Q: A tyrosine sits amid serines and arginines on the strands that form this site. The target is a lipocalin-like domain-containing protein from Hyphomicrobiales, and the starting design is an 83-residue minibinder.

Target: MKPLIRKAAPVLLATAALAGVFMSTPSKLASASAVDGLLGSWRGGGTARYTSGSERLSCNAYYRGGGSSLGLSVICNSPTSKVHIRSNLRVSGNSVSGSWEERTYNAAGSASGSLTPGRLNIRISGTVNGSMTVNFTQSRQSVSISTTGTSLRGVSMSLSRSG

Starting binder: MKLEIILTQDEGAELFEIMSENPKYDDSIFGFDFFLDENGKVKAKFYPKDEKGKKLSKEKREEFKKILKELEKLVEKIRKRNQ

Co-folded model of the target and the binder:
Amino acid sequence: MKPLIRKAAPVLLATAALAGVFMSTPSKLASASAVDGLLGSWRGGGTARYTSGSERLSCNAYYRGGGSSLGLSVICNSPTSKVHIRSNLRVSGNSVSGSWEERTYNAAGSASGSLTPGRLNIRISGTVNGSMTVNFTQSRQSVSISTTGTSLRGVSMSLSRSG
Amino acid sequence: MKLEIILTQDEGAELFEIMSENPKYDDSIFGFDFFLDENGKVKAKFYPKDEKGKKLSKEKREEFKKILKELEKLVEKIRKRNQ
Repeated sequence: MKPLIRKAAPVLLATAALAGVFMSTPSKLASASAVDGLLGSWRGGGTARYTSGSERLSCNAYYRGGGSSLGLSVICNSPTSKVHIRSNLRVSGNSVSGSWEERTYNAAGSASGSLTPGRLNIRISGTVNGSMTVNFTQSRQSVSISTTGTSLRGVSMSLSRSG
Repeated sequence: MKLEIILTQDEGAELFEIMSENPKYDDSIFGFDFFLDENGKVKAKFYPKDEKGKKLSKEKREEFKKILKELEKLVEKIRKRNQ
């Protein structure tokens, strides 16, 4: 008897695709904005882990904006599903807040957290609840996501630029 | 056999999403990268996936050229919608 693993994957990919936030508001500018290295496109893969198994992911991410405004679009593919996330975020000091939506399964909610140089920590809430940590440099980013109340346990991803 | 196009950030977002959702632009033979330049514009680069032109078969070269022509038309439509 086989469990219905496919149905859980689409929701879990939506959670995994919420990446990246811009920080630009520390007062005195001792260094470049921590988020300037995020802007543009990123590609890579990872693993979504479920109570019943795991699934490989392939993701494309695009960050736009500047100043205190950061938009992102993330499209992820797996053998069983495709996920499309949009988010619009504001950065004020080290604080991040905004909204997210997943357009394939009509999930939505809010995001809040913090951004410091090379590190983003976000709580997401709404249709899915969880947290996300992003560590990044100019050319590489790693993403670790945990969710609660679903069959998804976590997501790990590595993204890079192609050029 | 590369193409570089300059877009506004909004044009870039629209193009990125269309390409990422359409299996025609699947990365089996096709890669793309978007960067911000110093003026806040987006530089979109398109290249053959097969090791950046290394060992690209004749069939793949023709397929890539066809995709590039379709992309140019798509970009033209996006620019008109955003004027």

How do they meet?

A: Everything said here about structure and binding comes from computed predictions, not measurements. The binder's first helix lies across the target's strands, including that tyrosine, Tyr62, while its second strand runs alongside target Ser41. Each trial is compared with the incumbent, the best design so far.

Q: The first trial changes glutamine 9 to leucine. This first-helix residue rests against target Arg64 and has backbone-mediated hydrogen bonds with Tyr62 and Gly65. What happens?

A: Predicted affinity is about the same, so the incumbent stays. Leucine loses the Gly65 bond but keeps the Tyr62 bond and touches target Leu39, Tyr62 and Arg64. Added nonpolar contact may offset the polar loss.

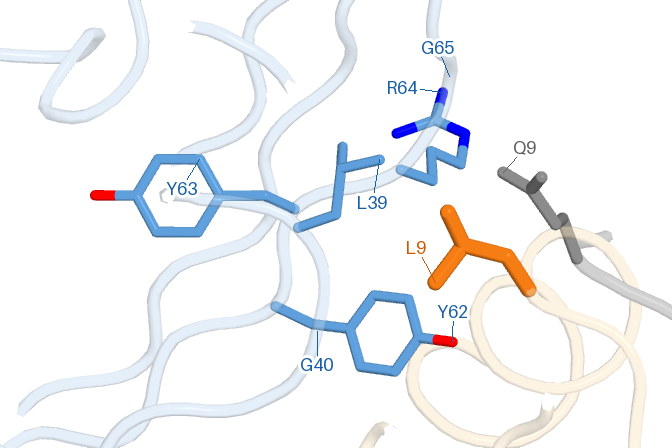
Glutamine 9 to leucine near target Leu39, Tyr62, Arg64 and Gly65, with the old side chain gray, the new one orange and target residues blue. Here and below, any dashes link polar atoms that lie close in one sampled model; only those that persist from model to model count as bonds in the text.

Q: What about serine 20 to isoleucine, phenylalanine 34 to serine and phenylalanine 35 to leucine together? Helical Ser20 touches target Ile75. On the second strand, Phe34 pairs its backbone with target Ser41 and leans on Tyr62, while Phe35 meets Gly163.

A: The combination is expected to hurt and is dropped. No reliable bound arrangement emerges. Losing the ring beside Tyr62 is a plausible cause, but the replacements cannot be separated.

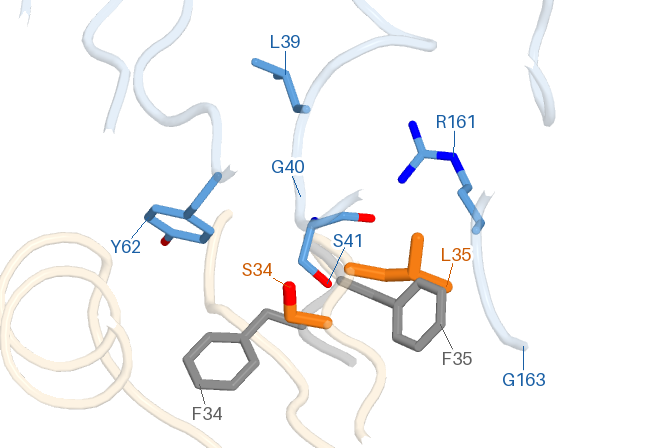
Phenylalanine 34 to serine and phenylalanine 35 to leucine, near target Ser41, Tyr62 and Gly163.

Q: And phenylalanine 16 to leucine? Its ring reaches from the first helix to target Ser41, Asn60, Ala61 and Tyr62.

A: This variant is predicted to bind far more weakly and is set aside. Its placement becomes uncertain. Leucine is hydrophobic too, but probably cannot cover the patch as a broad, flat ring does.

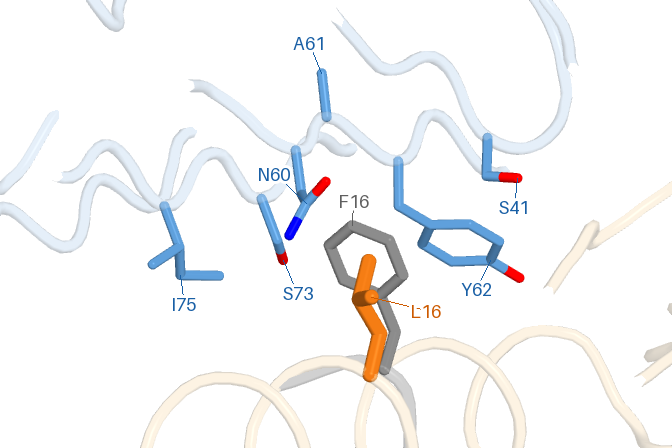
Phenylalanine 16 to leucine, near target Ser41, Asn60, Ala61 and Tyr62.

Q: Next come aspartate 33 to isoleucine, leucine 36 to valine and lysine 43 to isoleucine, all on binder strands. Asp33 hydrogen-bonds to target Ser162, Leu36 touches target Leu39, and Lys43 has no lasting contact.

A: Predicted affinity is far higher, making this the incumbent. Ile33 lies against target Arg161 and Ser162, Val36 still meets Leu39, and Ile43 stays off the interface. Binder Phe35 loses its Gly163 contact. These beta-branched side chains favor strands and may steady the binder's sheet, though none can be credited individually.

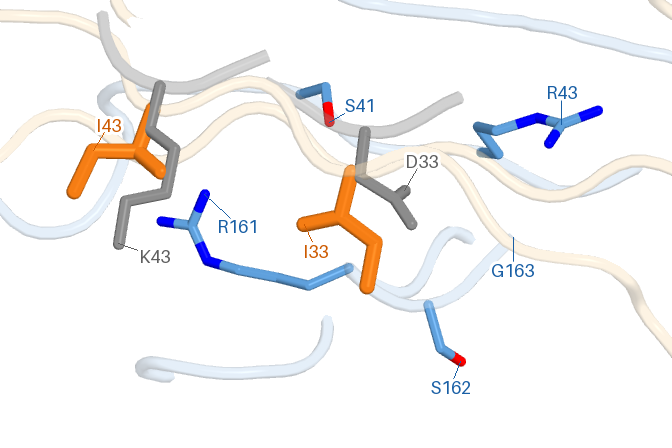
Aspartate 33 to isoleucine and lysine 43 to isoleucine, near target Arg161 and Ser162.

Q: How does phenylalanine 34 to lysine fare? The phenylalanine sits against target Ser41 and Tyr62, with backbone bonds to Ser41.

A: It is predicted to impair binding severely, and Phe34 stays. The complex has no dependable geometry. Lysine could make the same backbone bonds, so the likely problem is a flexible, charged chain replacing the ring, consistent with the earlier combination containing serine here.

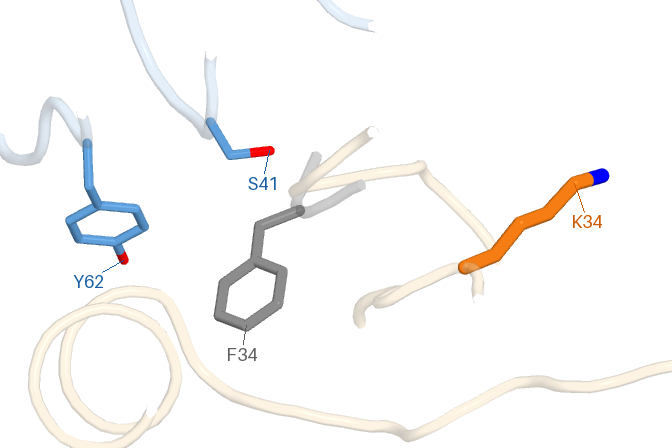
Phenylalanine 34 to lysine, near target Ser41 and Tyr62.

Q: What of arginine 79 to isoleucine, in the second helix, where the arginine makes no regular contact with the target?

A: The variant is predicted to bind more tightly and becomes the incumbent. Isoleucine makes no regular contact either, though binder Tyr25 gains a backbone hydrogen bond with target Arg43. Any benefit seems indirect, perhaps through the binder's own fold.

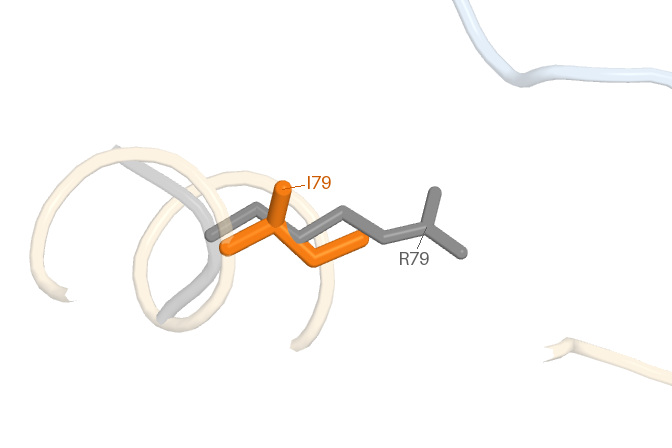
Arginine 79 to isoleucine, with no target residue near enough to draw.

Q: Then phenylalanine 30 to tyrosine? This second-strand residue now has a backbone hydrogen bond with target Arg43.

A: Predicted affinity is lower, so phenylalanine remains. Tyr30 loses that bond, and target Arg43 exchanges binder Tyr25 and Asp27 for Asp26 and Phe32 as partners. The added hydroxyl may rearrange this stretch into a less favorable shape.

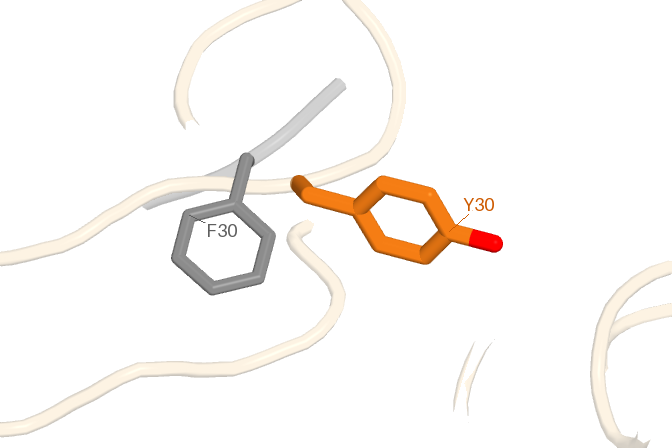
Phenylalanine 30 to tyrosine, with no target residue near enough to draw.

Q: Aspartate 37 to leucine alters another second-strand residue, one without a persistent target partner. What is the result?

A: It is expected to hurt and is not kept. Leucine finds no partner either, so the contacts leave the loss unexplained.

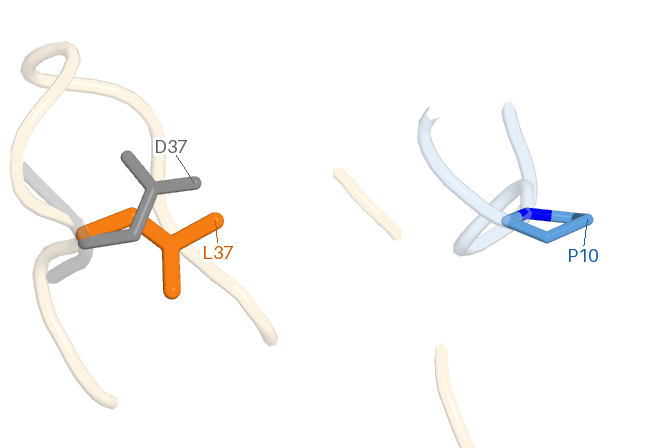
Aspartate 37 to leucine, near target Pro10.

Q: Consider tyrosine 25 to lysine, isoleucine 43 to lysine and glutamate 76 to glutamine. Loop residue Tyr25 has its backbone bond with target Arg43, while binder Ile43 and second-helix Glu76 lack stable target contacts.

A: The trio is predicted to bind far more weakly and is discarded. No trustworthy complex forms in the model. Each replacement makes the binder more positive, which may suit this arginine-rich site poorly, but their shares are unknown.

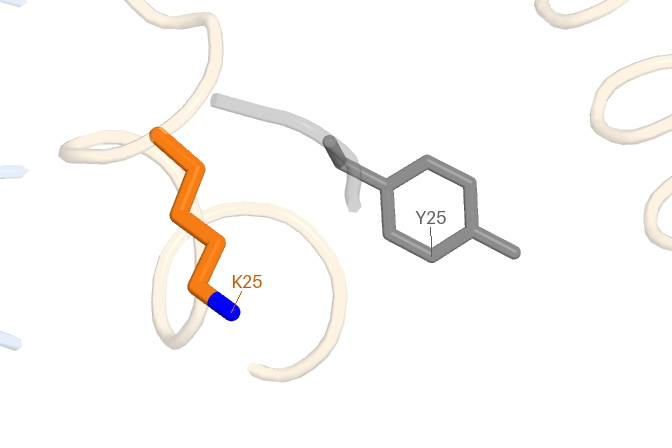
Tyrosine 25 to lysine, with no target residue near enough to draw.

Q: What about glutamine 9 to valine? The glutamine still engages target Tyr62, Arg64 and Gly65.

A: This is predicted to impair binding, so the incumbent stands. Valine only grazes Arg64, and the binder moves. Its Asp10 and Asp27 lose salt bridges to target Arg64 and Arg43, and its Ala13 leaves Tyr62. Valine probably lacks the reach and polar tip to anchor this end of the helix.

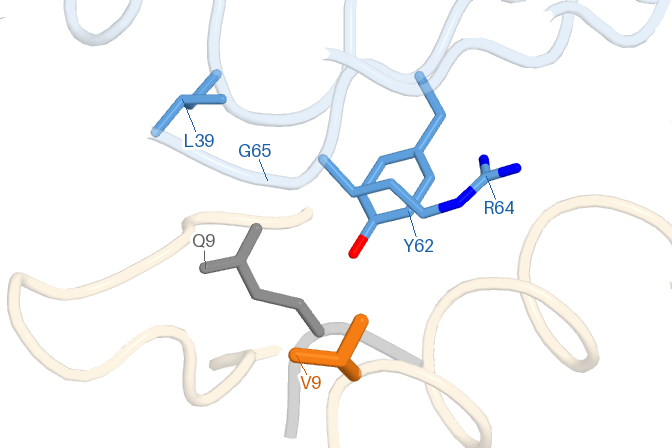
Glutamine 9 to valine, near target Tyr62, Arg64 and Gly65.

Q: And glutamine 9 to leucine on the present incumbent, with those same glutamine contacts?

A: Now predicted affinity is far lower, and Gln9 is retained. The binder cannot be placed with any certainty. The same replacement was neutral in the starting design, so whatever compensates for the lost polar tip apparently depends on the rest of the binder.

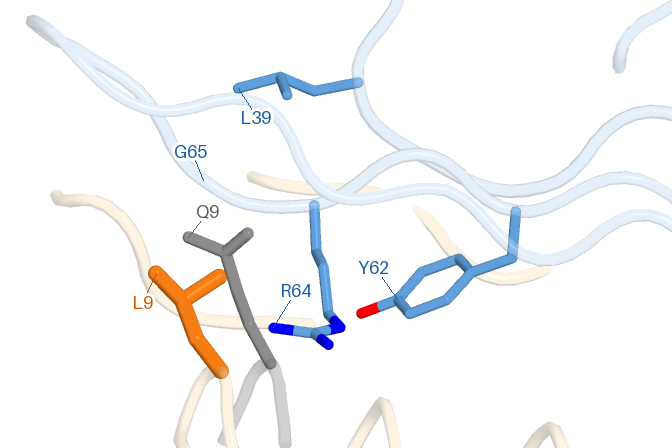
Glutamine 9 to leucine, near target Leu39, Tyr62, Arg64 and Gly65.

Q: Valine 42 to glutamate changes a third-strand residue that just brushes target Tyr62. How does it do?

A: It is expected to hurt greatly and is rejected. The model settles on no clear binding mode. Valine may help support the binder's hydrophobic interior beside the interface, where burying a charge would be costly.

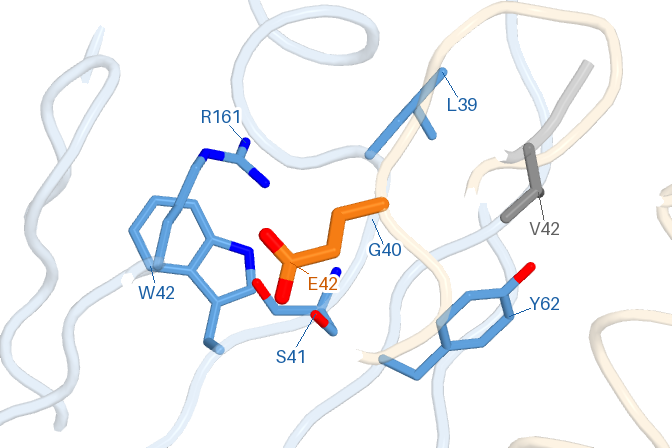
Valine 42 to glutamate, near target Leu39, Ser41 and Tyr62.

Q: Next are isoleucine 33 to aspartate, glutamate 38 to lysine and isoleucine 43 to lysine. Ile33 touches target Arg161 and Ser162, while loop residue Glu38 and strand residue Ile43 have no consistent partners.

A: Predicted affinity is essentially unchanged, and the incumbent stays. The binder repositions, Asp33 hydrogen-bonds to target Ser162, and binder Tyr47 loses a bond to Gly163. Both isoleucines thus seem dispensable here, hinting that Val36 mattered in the earlier gain, though it is never tested alone. Added positive charge is evidently not always harmful either.

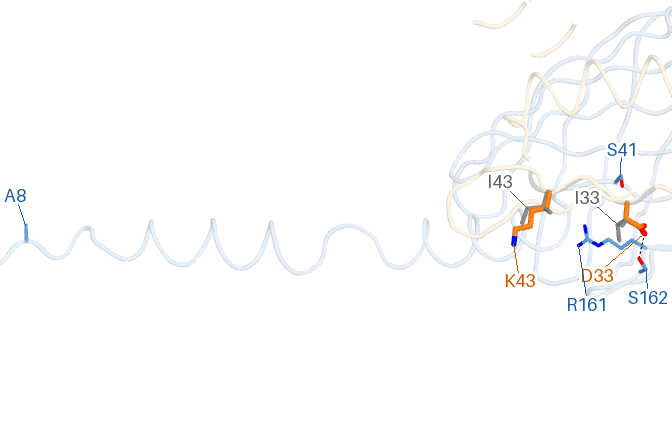
Isoleucine 33 to aspartate and isoleucine 43 to lysine, near target Arg161 and Ser162.

Q: What follows from alanine 13 to leucine? The alanine faces target Tyr62 and Arg64 from the first helix.

A: It is predicted to improve binding, giving a new incumbent. Leucine keeps both partners, and binder Phe16 trades target Ser41 for Ser73. The larger side chain probably fills space between the tyrosine ring and the arginine's hydrocarbon stem.

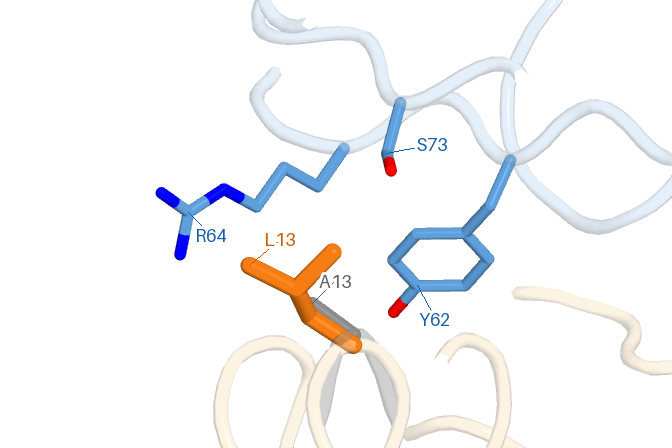
Alanine 13 to leucine, near target Tyr62, Arg64 and Ser73.

Q: And its helical neighbor, glycine 12 to glutamine? The glycine makes only glancing contact with target Tyr62.

A: Predicted affinity drops sharply, so glycine stays. No credible docked structure results. The helix probably passes too close to Tyr62 here to accommodate a long side chain.

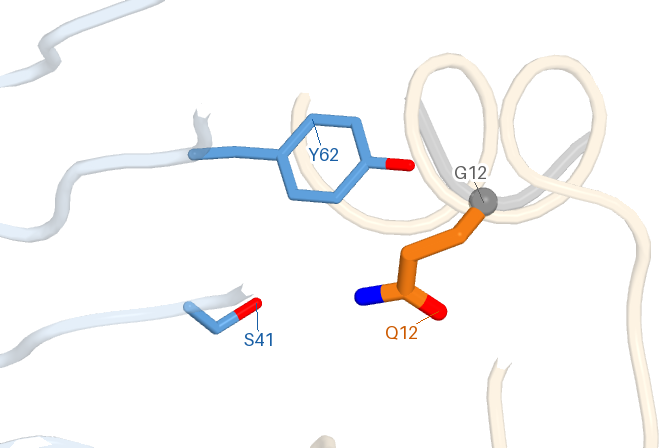
Glycine 12 to glutamine, near target Ser41 and Tyr62.

Q: What about serine 20 to asparagine? The serine now hydrogen-bonds to target Asn60 and sits against it and Ile75.

A: The variant is predicted to bind more weakly and is not adopted. Asparagine keeps those contacts and adds a backbone bond with target Lys82, but the binder shifts. Its Glu17 and Glu21 leave Ile75, its Tyr25 loses the Arg43 bond, and its Lys49 approaches that like-charged arginine. Extra bulk may displace the helix, which would also fit the earlier isoleucine combination.

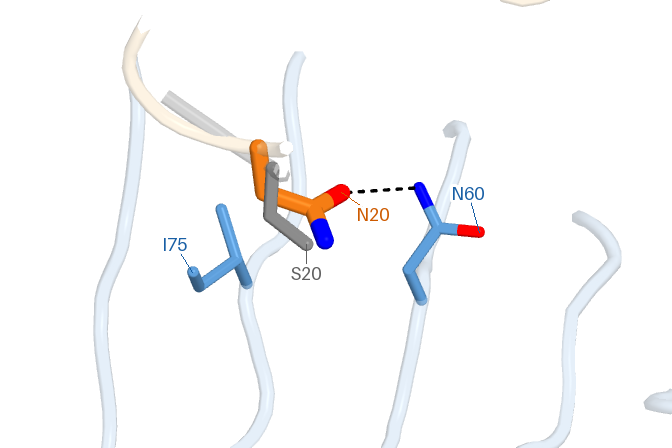
Serine 20 to asparagine, near target Asn60 and Ile75.

Q: How does leucine 13 to aspartate fare, given that the leucine lies against target Tyr62 and Arg64?

A: It is predicted to impair binding greatly, and leucine stays. Aspartate keeps both contacts, forms salt bridges with target Arg64 and Arg86, and hydrogen-bonds to Ser73. However, binder Asp10 loses its Arg64 bridge and Phe30 its Arg43 bond. Stripping water from a carboxylate probably costs more than the new bonds repay, at a spot that favors leucine over alanine.

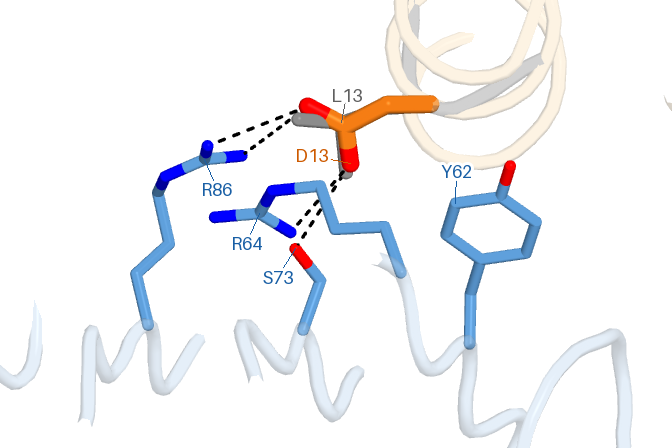
Leucine 13 to aspartate, near target Tyr62, Arg64, Ser73 and Arg86.

Q: Which design is best overall?

A: The one carrying Leu13, Ile33, Val36, Ile43 and Ile79. It is predicted to bind far more tightly than the start, with a confidently modelled interface.

Final binder: MKLEIILTQDEGLELFEIMSENPKYDDSIFGFIFFVDENGKVIAKFYPKDEKGKKLSKEKREEFKKILKELEKLVEKIIKRNQ

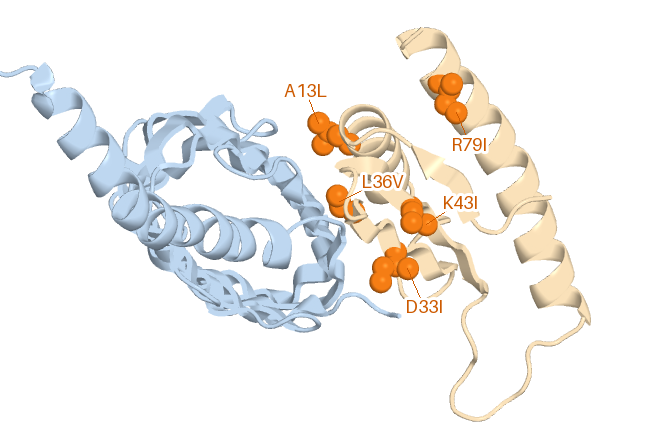
The whole final complex, with the target pale blue, the binder pale orange and side chains differing from the start as orange spheres.

Q: So what does this target want from a binder?

A: The predictions favor a close, nonpolar fit around target Tyr62: phenylalanines at binder positions 16 and 34, leucine at 13, glycine at 12 and valine at 42. Binder Phe34 also pairs its backbone with target Ser41, and Val36 meets target Leu39. Position 33 appears to accept isoleucine or aspartate.

Around this center, they favor glutamine at binder position 9, a small serine at 20 and phenylalanine at 30. Binder Asp10, Glu17 and Asp27 form salt bridges with target Arg64, Arg86 and Arg43, respectively, though none is tested by replacement. Away from the interface, Ile79 and Asp37 are preferred for reasons the contacts do not show.

The predictions disfavor charges at binder positions 13, 34 and 42, a smaller side chain at 16, and added bulk at 12 or 20. New hydrogen bonds or salt bridges are not expected to help when they disturb the surrounding fit.